Mutating a nanobody against a DNA polymerase beta domain protein

The nanobody in this study covered a surface of helices and loops on a DNA polymerase beta domain protein region, where oily and aromatic side chains lie among polar and charged ones. All structures were computed models, and all binding outcomes were predictions drawn from them, not measurements.

Target sequence: MQAIKEQNLKEQVFEFLKTHKDELYEKFGVLHGGFFGSVAKGKEKENSDIDIYVEIEYSRIDLNAYLELIEYLEKAFKRKVDIITSNQLKHMRNHYKQNIIKNEIIHVF

Starting nanobody, numbered sequentially rather than by an antibody scheme: QVQLQESGGGLVQAGGSLRLSCAVSGIGNPENTLYWYRQAPGKQRELVAIILDPDLLLYADSAKGRFTISRDNTKNTVYLQMDNLKPEDTAVYYCNAFDDLQYYWGQGTQVTVSS

In silico complex, binder last:
Amino acid sequence: MQAIKEQNLKEQVFEFLKTHKDELYEKFGVLHGGFFGSVAKGKEKENSDIDIYVEIEYSRIDLNAYLELIEYLEKAFKRKVDIITSNQLKHMRNHYKQNIIKNEIIHVF
Amino acid sequence: QVQLQESGGGLVQAGGSLRLSCAVSGIGNPENTLYWYRQAPGKQRELVAIILDPDLLLYADSAKGRFTISRDNTKNTVYLQMDNLKPEDTAVYYCNAFDDLQYYWGQGTQVTVSS
């Protein structure tokens, strides 16, 4: 238990998504999960948000499940979480930002 | 600059209907995520409905079966059709857009449902 507290945040996010992928699918319809931004680059500050990337199976999610997904992740990481979906990224009009995010994503599952 | 303008609020009797509009300017892409929030006096702002992406529409339990979110791409406008209104629906309604990892808010439109 104590060694887990000393893992950097990047490793913590990676391991959490990896080990909870079945629950993320069953509860929230998450087909694929990853993360990007400052945490993915190892440049986060003490209060940095965590940027999460998801692909969601639409038949399995409603508004309550979407909000619960955010709470689930925020509870796990004790930080605010910003979610972007694969469709939001696909339709992002700022192609420069879109490419930066695509290149930053660490795809966990 | 993204700008959002809500309209269509007003006074209506319980059981009635209103259609709210959220006109979006400064974005050219009608496929952006749009949220409808509401805030009743003395309460926290709450999410009512989302177009999360072009194919995913989500509703709060309080809105399901009564409210319908829709989009008119030719007018860059998102609508919230509110049917069978109840006094509990009285609130200021806000639209909020998420575009390129940034949030943009409108000024709100008042909906008042009398019993």
């Amino acid at each position: 238990m104590q060694a887990i507290k000393e893992q950097n945040l990047k490793e913590q996010v990676f391991e959490f998504l990896k080990t909870h992928k079945d629950e993320l699918y069953e509860k929230f319809g998450v087909l694929h999960g990853g993360f990007f931004g400052s945490v993915a680059k190892g440049k986060e500050k003490e209060n940095s948000d965590i940027d999460i990337y998801v692909e969601i199976e639409y038949s399995r999610i409603d508004l309550n499940a979407y909000l619960e997904l955010i709470e689930y992740l925020e509870k796990a990481f004790k930080r605010k979480v910003d979610i972007i979906t694969s469709n939001q990224l696909k339709h992002m009009r700022n192609h420069y930002k879109q490419n930066i995010i695509k290149n930053e994503i660490i795809h966990v599952f | 600059q993204v700008q959002l303008q809500e309209s269509g609020g007003g006074l209506v009797q319980a059981g009635g209907s209103l259609r709210l509009s959220c006109a979006v300017s400064g974005i050219g892409n009608p496929e952006n995520t749009l949220y409808w929030y509401r805030q009743a006096p003395g309460k926290q702002r709450e999410l009512v409905a989302i177009i999360l992406d072009p194919d995913l529409l989500l509703y709060a339990d309080s809105a399901k079966g009564r409210f319908t979110i829709s989009r008119d791409n030719t007018k860059n406008t998102v609508y919230l059709q509110m049917d069978n209104l109840k006094p509990e629906d009285t609130a200021v309604y806000y639209c909020n857009a998420f575009d390129d990892l940034q949030y943009y808010w409108g000024q709100g439109t008042q909906v008042t449902v009398s019993s």

Round 1 tried Asn29Tyr+Leu58Trp. In the binder's first recognition loop, CDR1, Asn29 had hydrogen-bonded to the backbone of target His91 and touched target Arg93. Leu58, in CDR2, had rested against target Asp62, Leu63 and Tyr66. The pair appeared to leave predicted affinity lower. No reliable pose emerged, so contacts could not explain why.

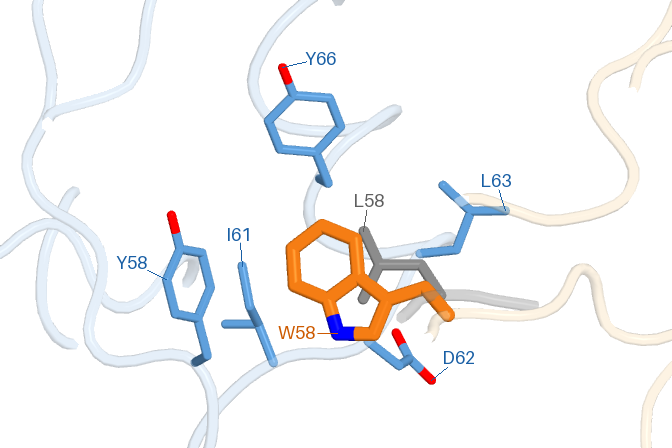
Leu58Trp is shown near target Asp62, Leu63 and Tyr66, with the old side chain gray, the new one orange and target residues blue. Each close-up shows one of several predicted models, with close polar atoms joined by dashes; the text goes by what most predictions agree on, which may be fewer bonds.

Round 2 replaced the same two residues of the starting design with Asn29Asp+Leu58Lys. Once these were introduced, the nanobody became a far weaker binder in the prediction. Its placement was uncertain, but a charge beside target Leu63 and Tyr66 may have been costly, since charged groups resist leaving water.

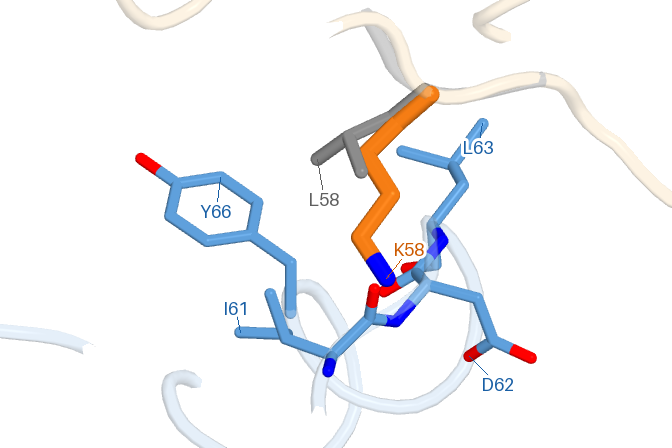
Leu58Lys is laid onto the earlier pose, beside target Ile61, Asp62, Leu63 and Tyr66.

Round 3 made Asp53Gln+Tyr59Leu in CDR2. Asp53 had lain against target Tyr58 and Asn87, hydrogen-bonding to the former, while binder Tyr59 had only grazed target Leu63. Engineered into the starting design, the mutations greatly loosened modelled binding. There was no trustworthy pose, though the longer glutamine may have fitted poorly.

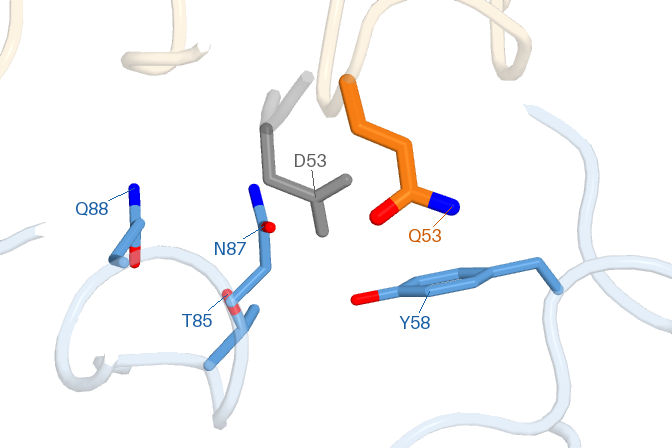
Asp53Gln is shown with target Tyr58, Thr85, Asn87 and Gln88.

Round 4 tried Glu31Phe in CDR1, where the glutamate had just brushed target His91. The resulting complex was predicted to be tighter, and the mutation was carried forward. Phe31 itself only grazed target Arg93, but binder Asp99 gained a salt bridge to that arginine and binder Asn32 met target His91, while binder Asn29 lost its hydrogen bond and close packing. The benefit was probably indirect, arising as the loops resettled.

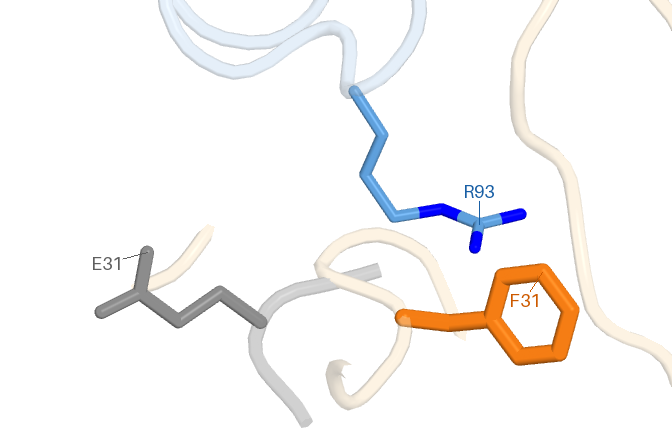
Glu31Phe is shown near target Arg93, with the old binder laid onto the new pose.

Round 5 added Asn29Asp+Leu56Ser. Asn29 now only skimmed target Arg93, and Leu56, in CDR2, leaned on target Tyr58. Computed affinity seemed to fall. Asp29 pressed against that arginine and Ser56 still met that tyrosine, but binder Asp53 lost its hydrogen bond to target Tyr58, and binder Asp61 came close to the like-charged target Asp62. Either shift might have outweighed a new contact between binder Leu47 and target Leu67.

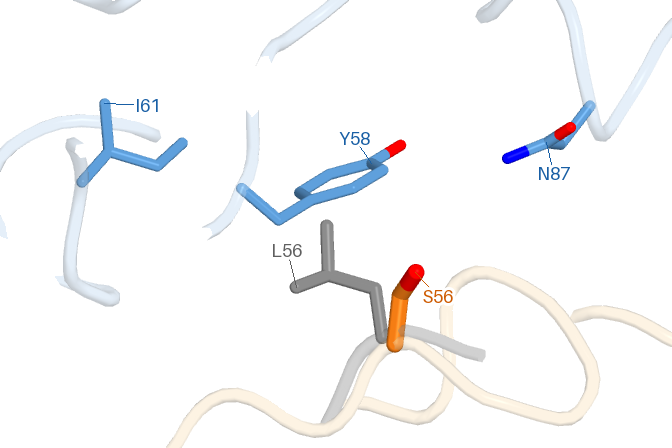
Leu56Ser is shown with target Tyr58, Ile61 and Asn87.

Round 6 tested Pro54Asp+Asp99Glu. Pro54, in CDR2, had lightly touched target His91, and Asp99, in CDR3, had held the salt bridge to target Arg93. With both in place, the nanobody was expected to bind more weakly. Asp54 found no lasting partner, and Glu99 touched the arginine without bridging to it, suggesting that a charge pair depends on reach as well as sign.

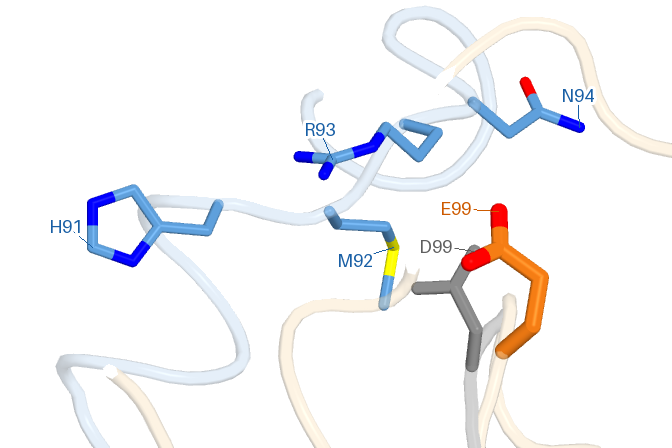
Asp99Glu is shown with target His91, Met92, Arg93 and Asn94.

Round 7 made Phe31Leu+Asp53Tyr. Phe31 had grazed target Arg93, and Asp53 had hydrogen-bonded to target Tyr58 and Asn87. Built into the best design so far, the pair sharply loosened predicted binding. The pose was unresolved, but as in round 3, a larger side chain at position 53 may have been hard to accommodate.

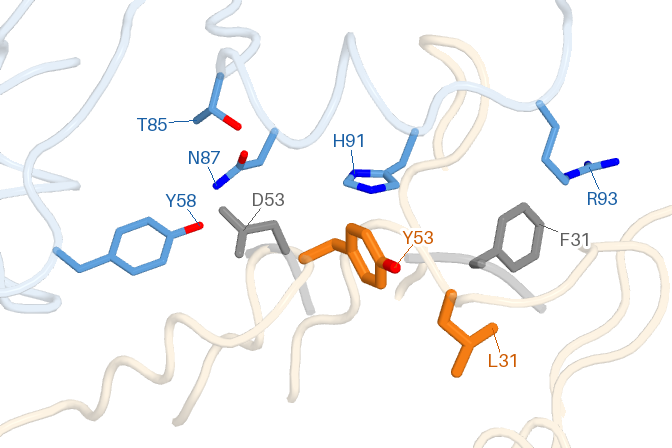
Phe31Leu+Asp53Tyr is shown with target Tyr58, Asn87, His91 and Arg93.

Round 8 isolated Pro54Asp, replacing the proline at the edge of target His91. The modelled complex was likely looser than with the best design so far. Asp54 again made no stable contact, although binder Leu52 reached target Tyr58. An unpaired charge seemed unwelcome here, which also meant that round 6 could not be blamed specifically on Asp99Glu.

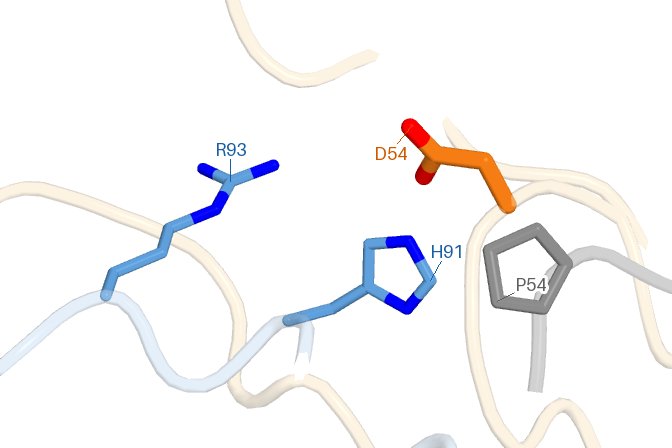
Pro54Asp is shown with target His91 and Arg93.

Round 9 tried Leu52Phe+Asp53Asn in CDR2. Leu52 had rested on target Tyr66, and Asp53 had bonded to target Tyr58 and Asn87. The pair appeared to leave predicted affinity far higher, and both mutations joined Glu31Phe in the best design so far.

Phe52 spanned target Tyr58, Tyr66 and Gln88, while Asn53 made backbone hydrogen bonds with target Asn87 and His91. Binder Asn32 shifted its packing from target His91 to Gln88, and both it and binder Tyr35 gained hydrogen bonds to that glutamine, though binder Asp100 lost its backbone bond to target Lys97. The ring plausibly filled space between the tyrosines while the compact, neutral asparagine suited the polar rim, but neither mutation was tested alone.

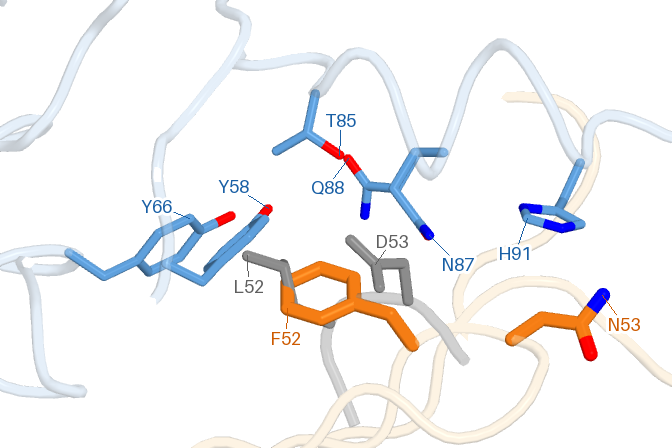
Leu52Phe+Asp53Asn is shown with target Tyr58, Tyr66, Asn87, Gln88 and His91.

Round 10 made Asn32Gly in CDR1, where the asparagine had hydrogen-bonded to the backbones of target Gln88 and His91. Once glycine was introduced, the nanobody became a weaker binder in the model. Gly32 held no steady contact, and the return of the bond between binder Asp100 and target Lys97 apparently did not compensate.

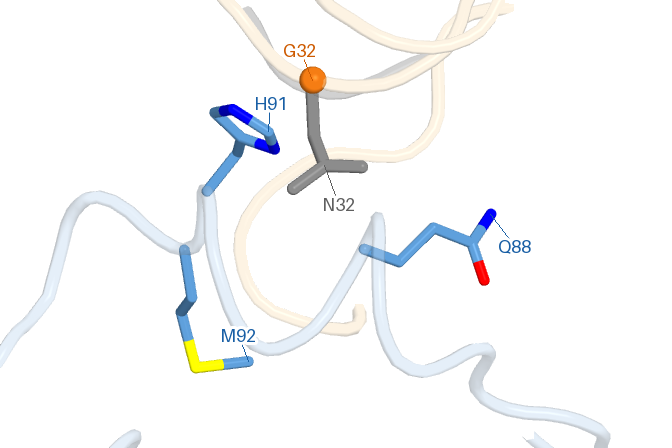
Asn32Gly is shown with target Gln88, His91 and Met92.

Round 11 tested Leu56His+Asp100Phe. Leu56 had touched target Tyr58, and Asp100, in CDR3, had touched target Asn94. Added to the best design so far, the mutations greatly loosened computed binding. Both contacts survived and Phe100 also reached target Lys97, but binder Leu58 left target Tyr58 and binder Asp99 lost its salt bridge. The bulky ring may have disturbed that neighboring charge pair.

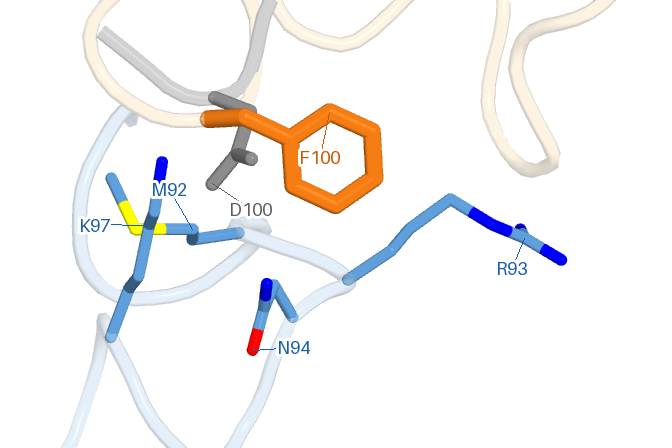
Asp100Phe is shown with target Met92, Arg93, Asn94 and Lys97.

Round 12 tried Leu56His+Leu58Phe. Both leucines had lain against target Tyr58, and Leu58 also against target Leu63 and Tyr66. The complex was predicted to be looser than with the best design so far. His56 kept its contact, and Phe58 added target Ile61 and Asp62 to the leucine's partners. The contacts did not explain the decline.

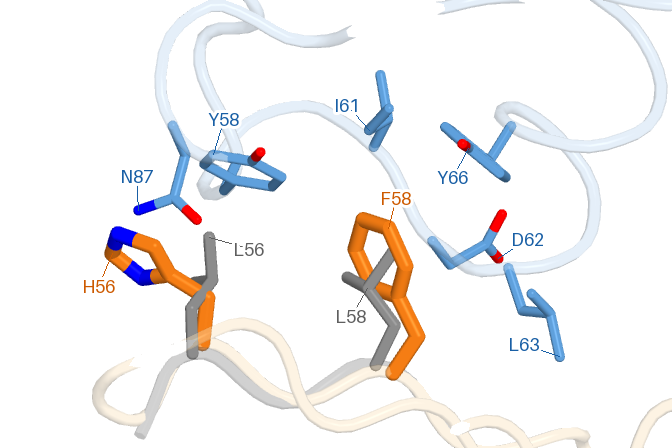
Leu56His+Leu58Phe is shown with target Tyr58, Ile61, Asp62, Leu63 and Tyr66.

Round 13 made Asp100Met alone, replacing the aspartate that touched target Asn94. It seemed to leave modelled affinity far lower, with no dependable pose. Taken with round 11, this suggested that a small acidic residue suited the neighborhood of target Arg93 and Lys97 better than a large oily one.

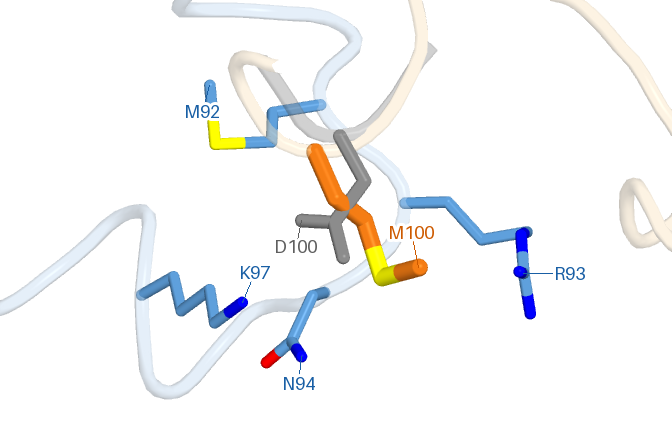
Asp100Met is shown with target Met92, Arg93, Asn94 and Lys97.

Round 14 tested Leu101Trp in CDR3, where leucine had nestled against target Ile84, Met92 and Ile101. With tryptophan introduced, predicted binding became neither tighter nor weaker, and leucine was retained. Trp101 kept both isoleucines, left the methionine and reached target Phe36, Asp51, Asp82 and Ile83. Binder Asp100 regained its backbone bond to target Lys97, while binder Asn53 lost its own to target His91. Gains and losses may have cancelled.

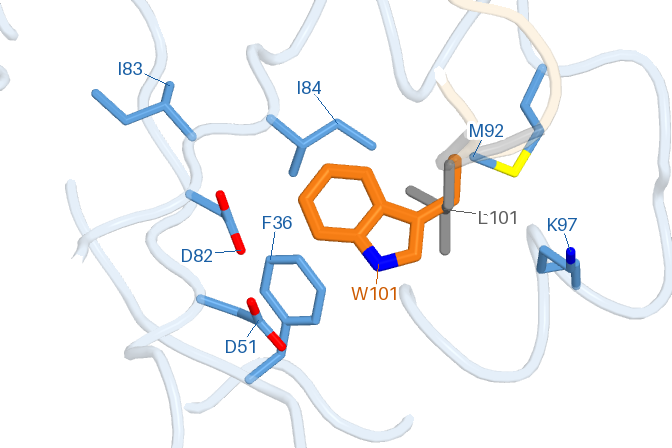
Leu101Trp is shown with target Phe36, Asp51, Asp82, Ile83, Ile84 and Met92.

Round 15 tried Gly28Ser+Pro54Gln. Gly28, in CDR1, had skimmed target Arg93, and Pro54 now sat against target His91. Engineered into the best design so far, the pair roughly preserved computed binding and was not adopted. Both contacts persisted. Binder Leu56 reached target Asn87 and binder Leu58 reached target Ile61, perhaps offsetting the lost bond from binder Asn53 to target His91. Proline itself therefore seemed dispensable.

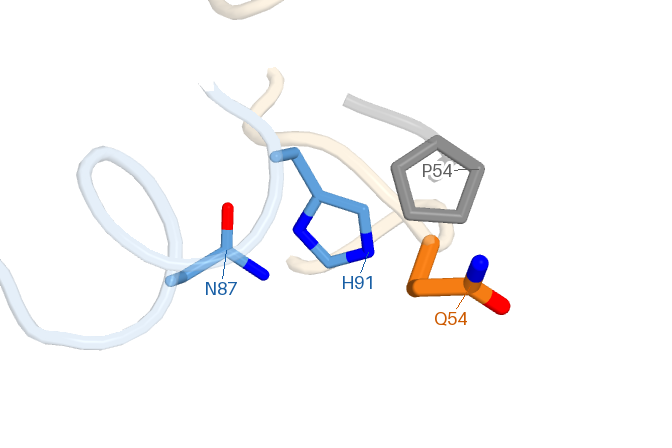
Pro54Gln is shown with target Asn87 and His91.

Round 16 made Asp99Val, replacing the salt-bridge partner of target Arg93. The predicted complex was likely far looser than with the best design so far. No reliable pose was found, but valine cannot form a charge pair, making loss of the bridge a reasonable explanation.

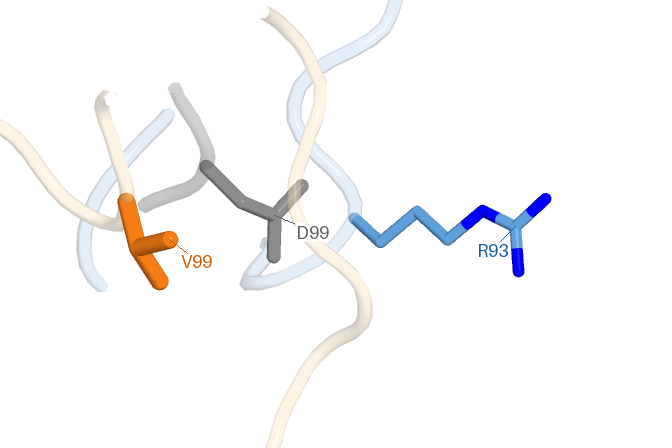
Asp99Val is shown with target Arg93.

The best design overall carried Glu31Phe+Leu52Phe+Asp53Asn. Its interface was modelled with confidence, and it was predicted to bind far more tightly than the starting nanobody.

Final sequence: QVQLQESGGGLVQAGGSLRLSCAVSGIGNPFNTLYWYRQAPGKQRELVAIIFNPDLLLYADSAKGRFTISRDNTKNTVYLQMDNLKPEDTAVYYCNAFDDLQYYWGQGTQVTVSS

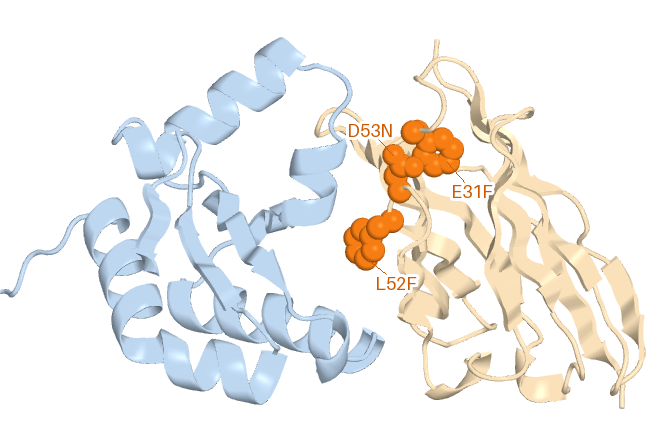
The whole final complex is shown with the target pale blue, the binder pale orange and the side chains of Glu31Phe+Leu52Phe+Asp53Asn as orange spheres.

The predictions favored a hydrophobic binder face over target Tyr58, Leu63, Tyr66 and Leu67, built from the binder's aromatic Phe52 and aliphatic Leu47, Ile50, Leu56 and Leu58. Beside it, they favored hydrogen bonds from binder Asn32, Thr33, Tyr35 and Asn53 to the target's Asn87, Gln88 and His91, with phenylalanine preferred to glutamate at binder position 31. In CDR3, they favored aspartates at 99 and 100 facing target Arg93 and Asn94, and hydrophobic residues at 98 and 101 against target Ile84.

In the binder, they argued against replacing either CDR3 aspartate with an oily residue, removing the side chain at 32, or placing aspartate at 54. Larger residues at 53, aromatic or charged ones at 29 and 58, and polar ones at 56 also fared poorly, although only paired mutations tested them. Touching more of the target did not by itself improve predicted binding.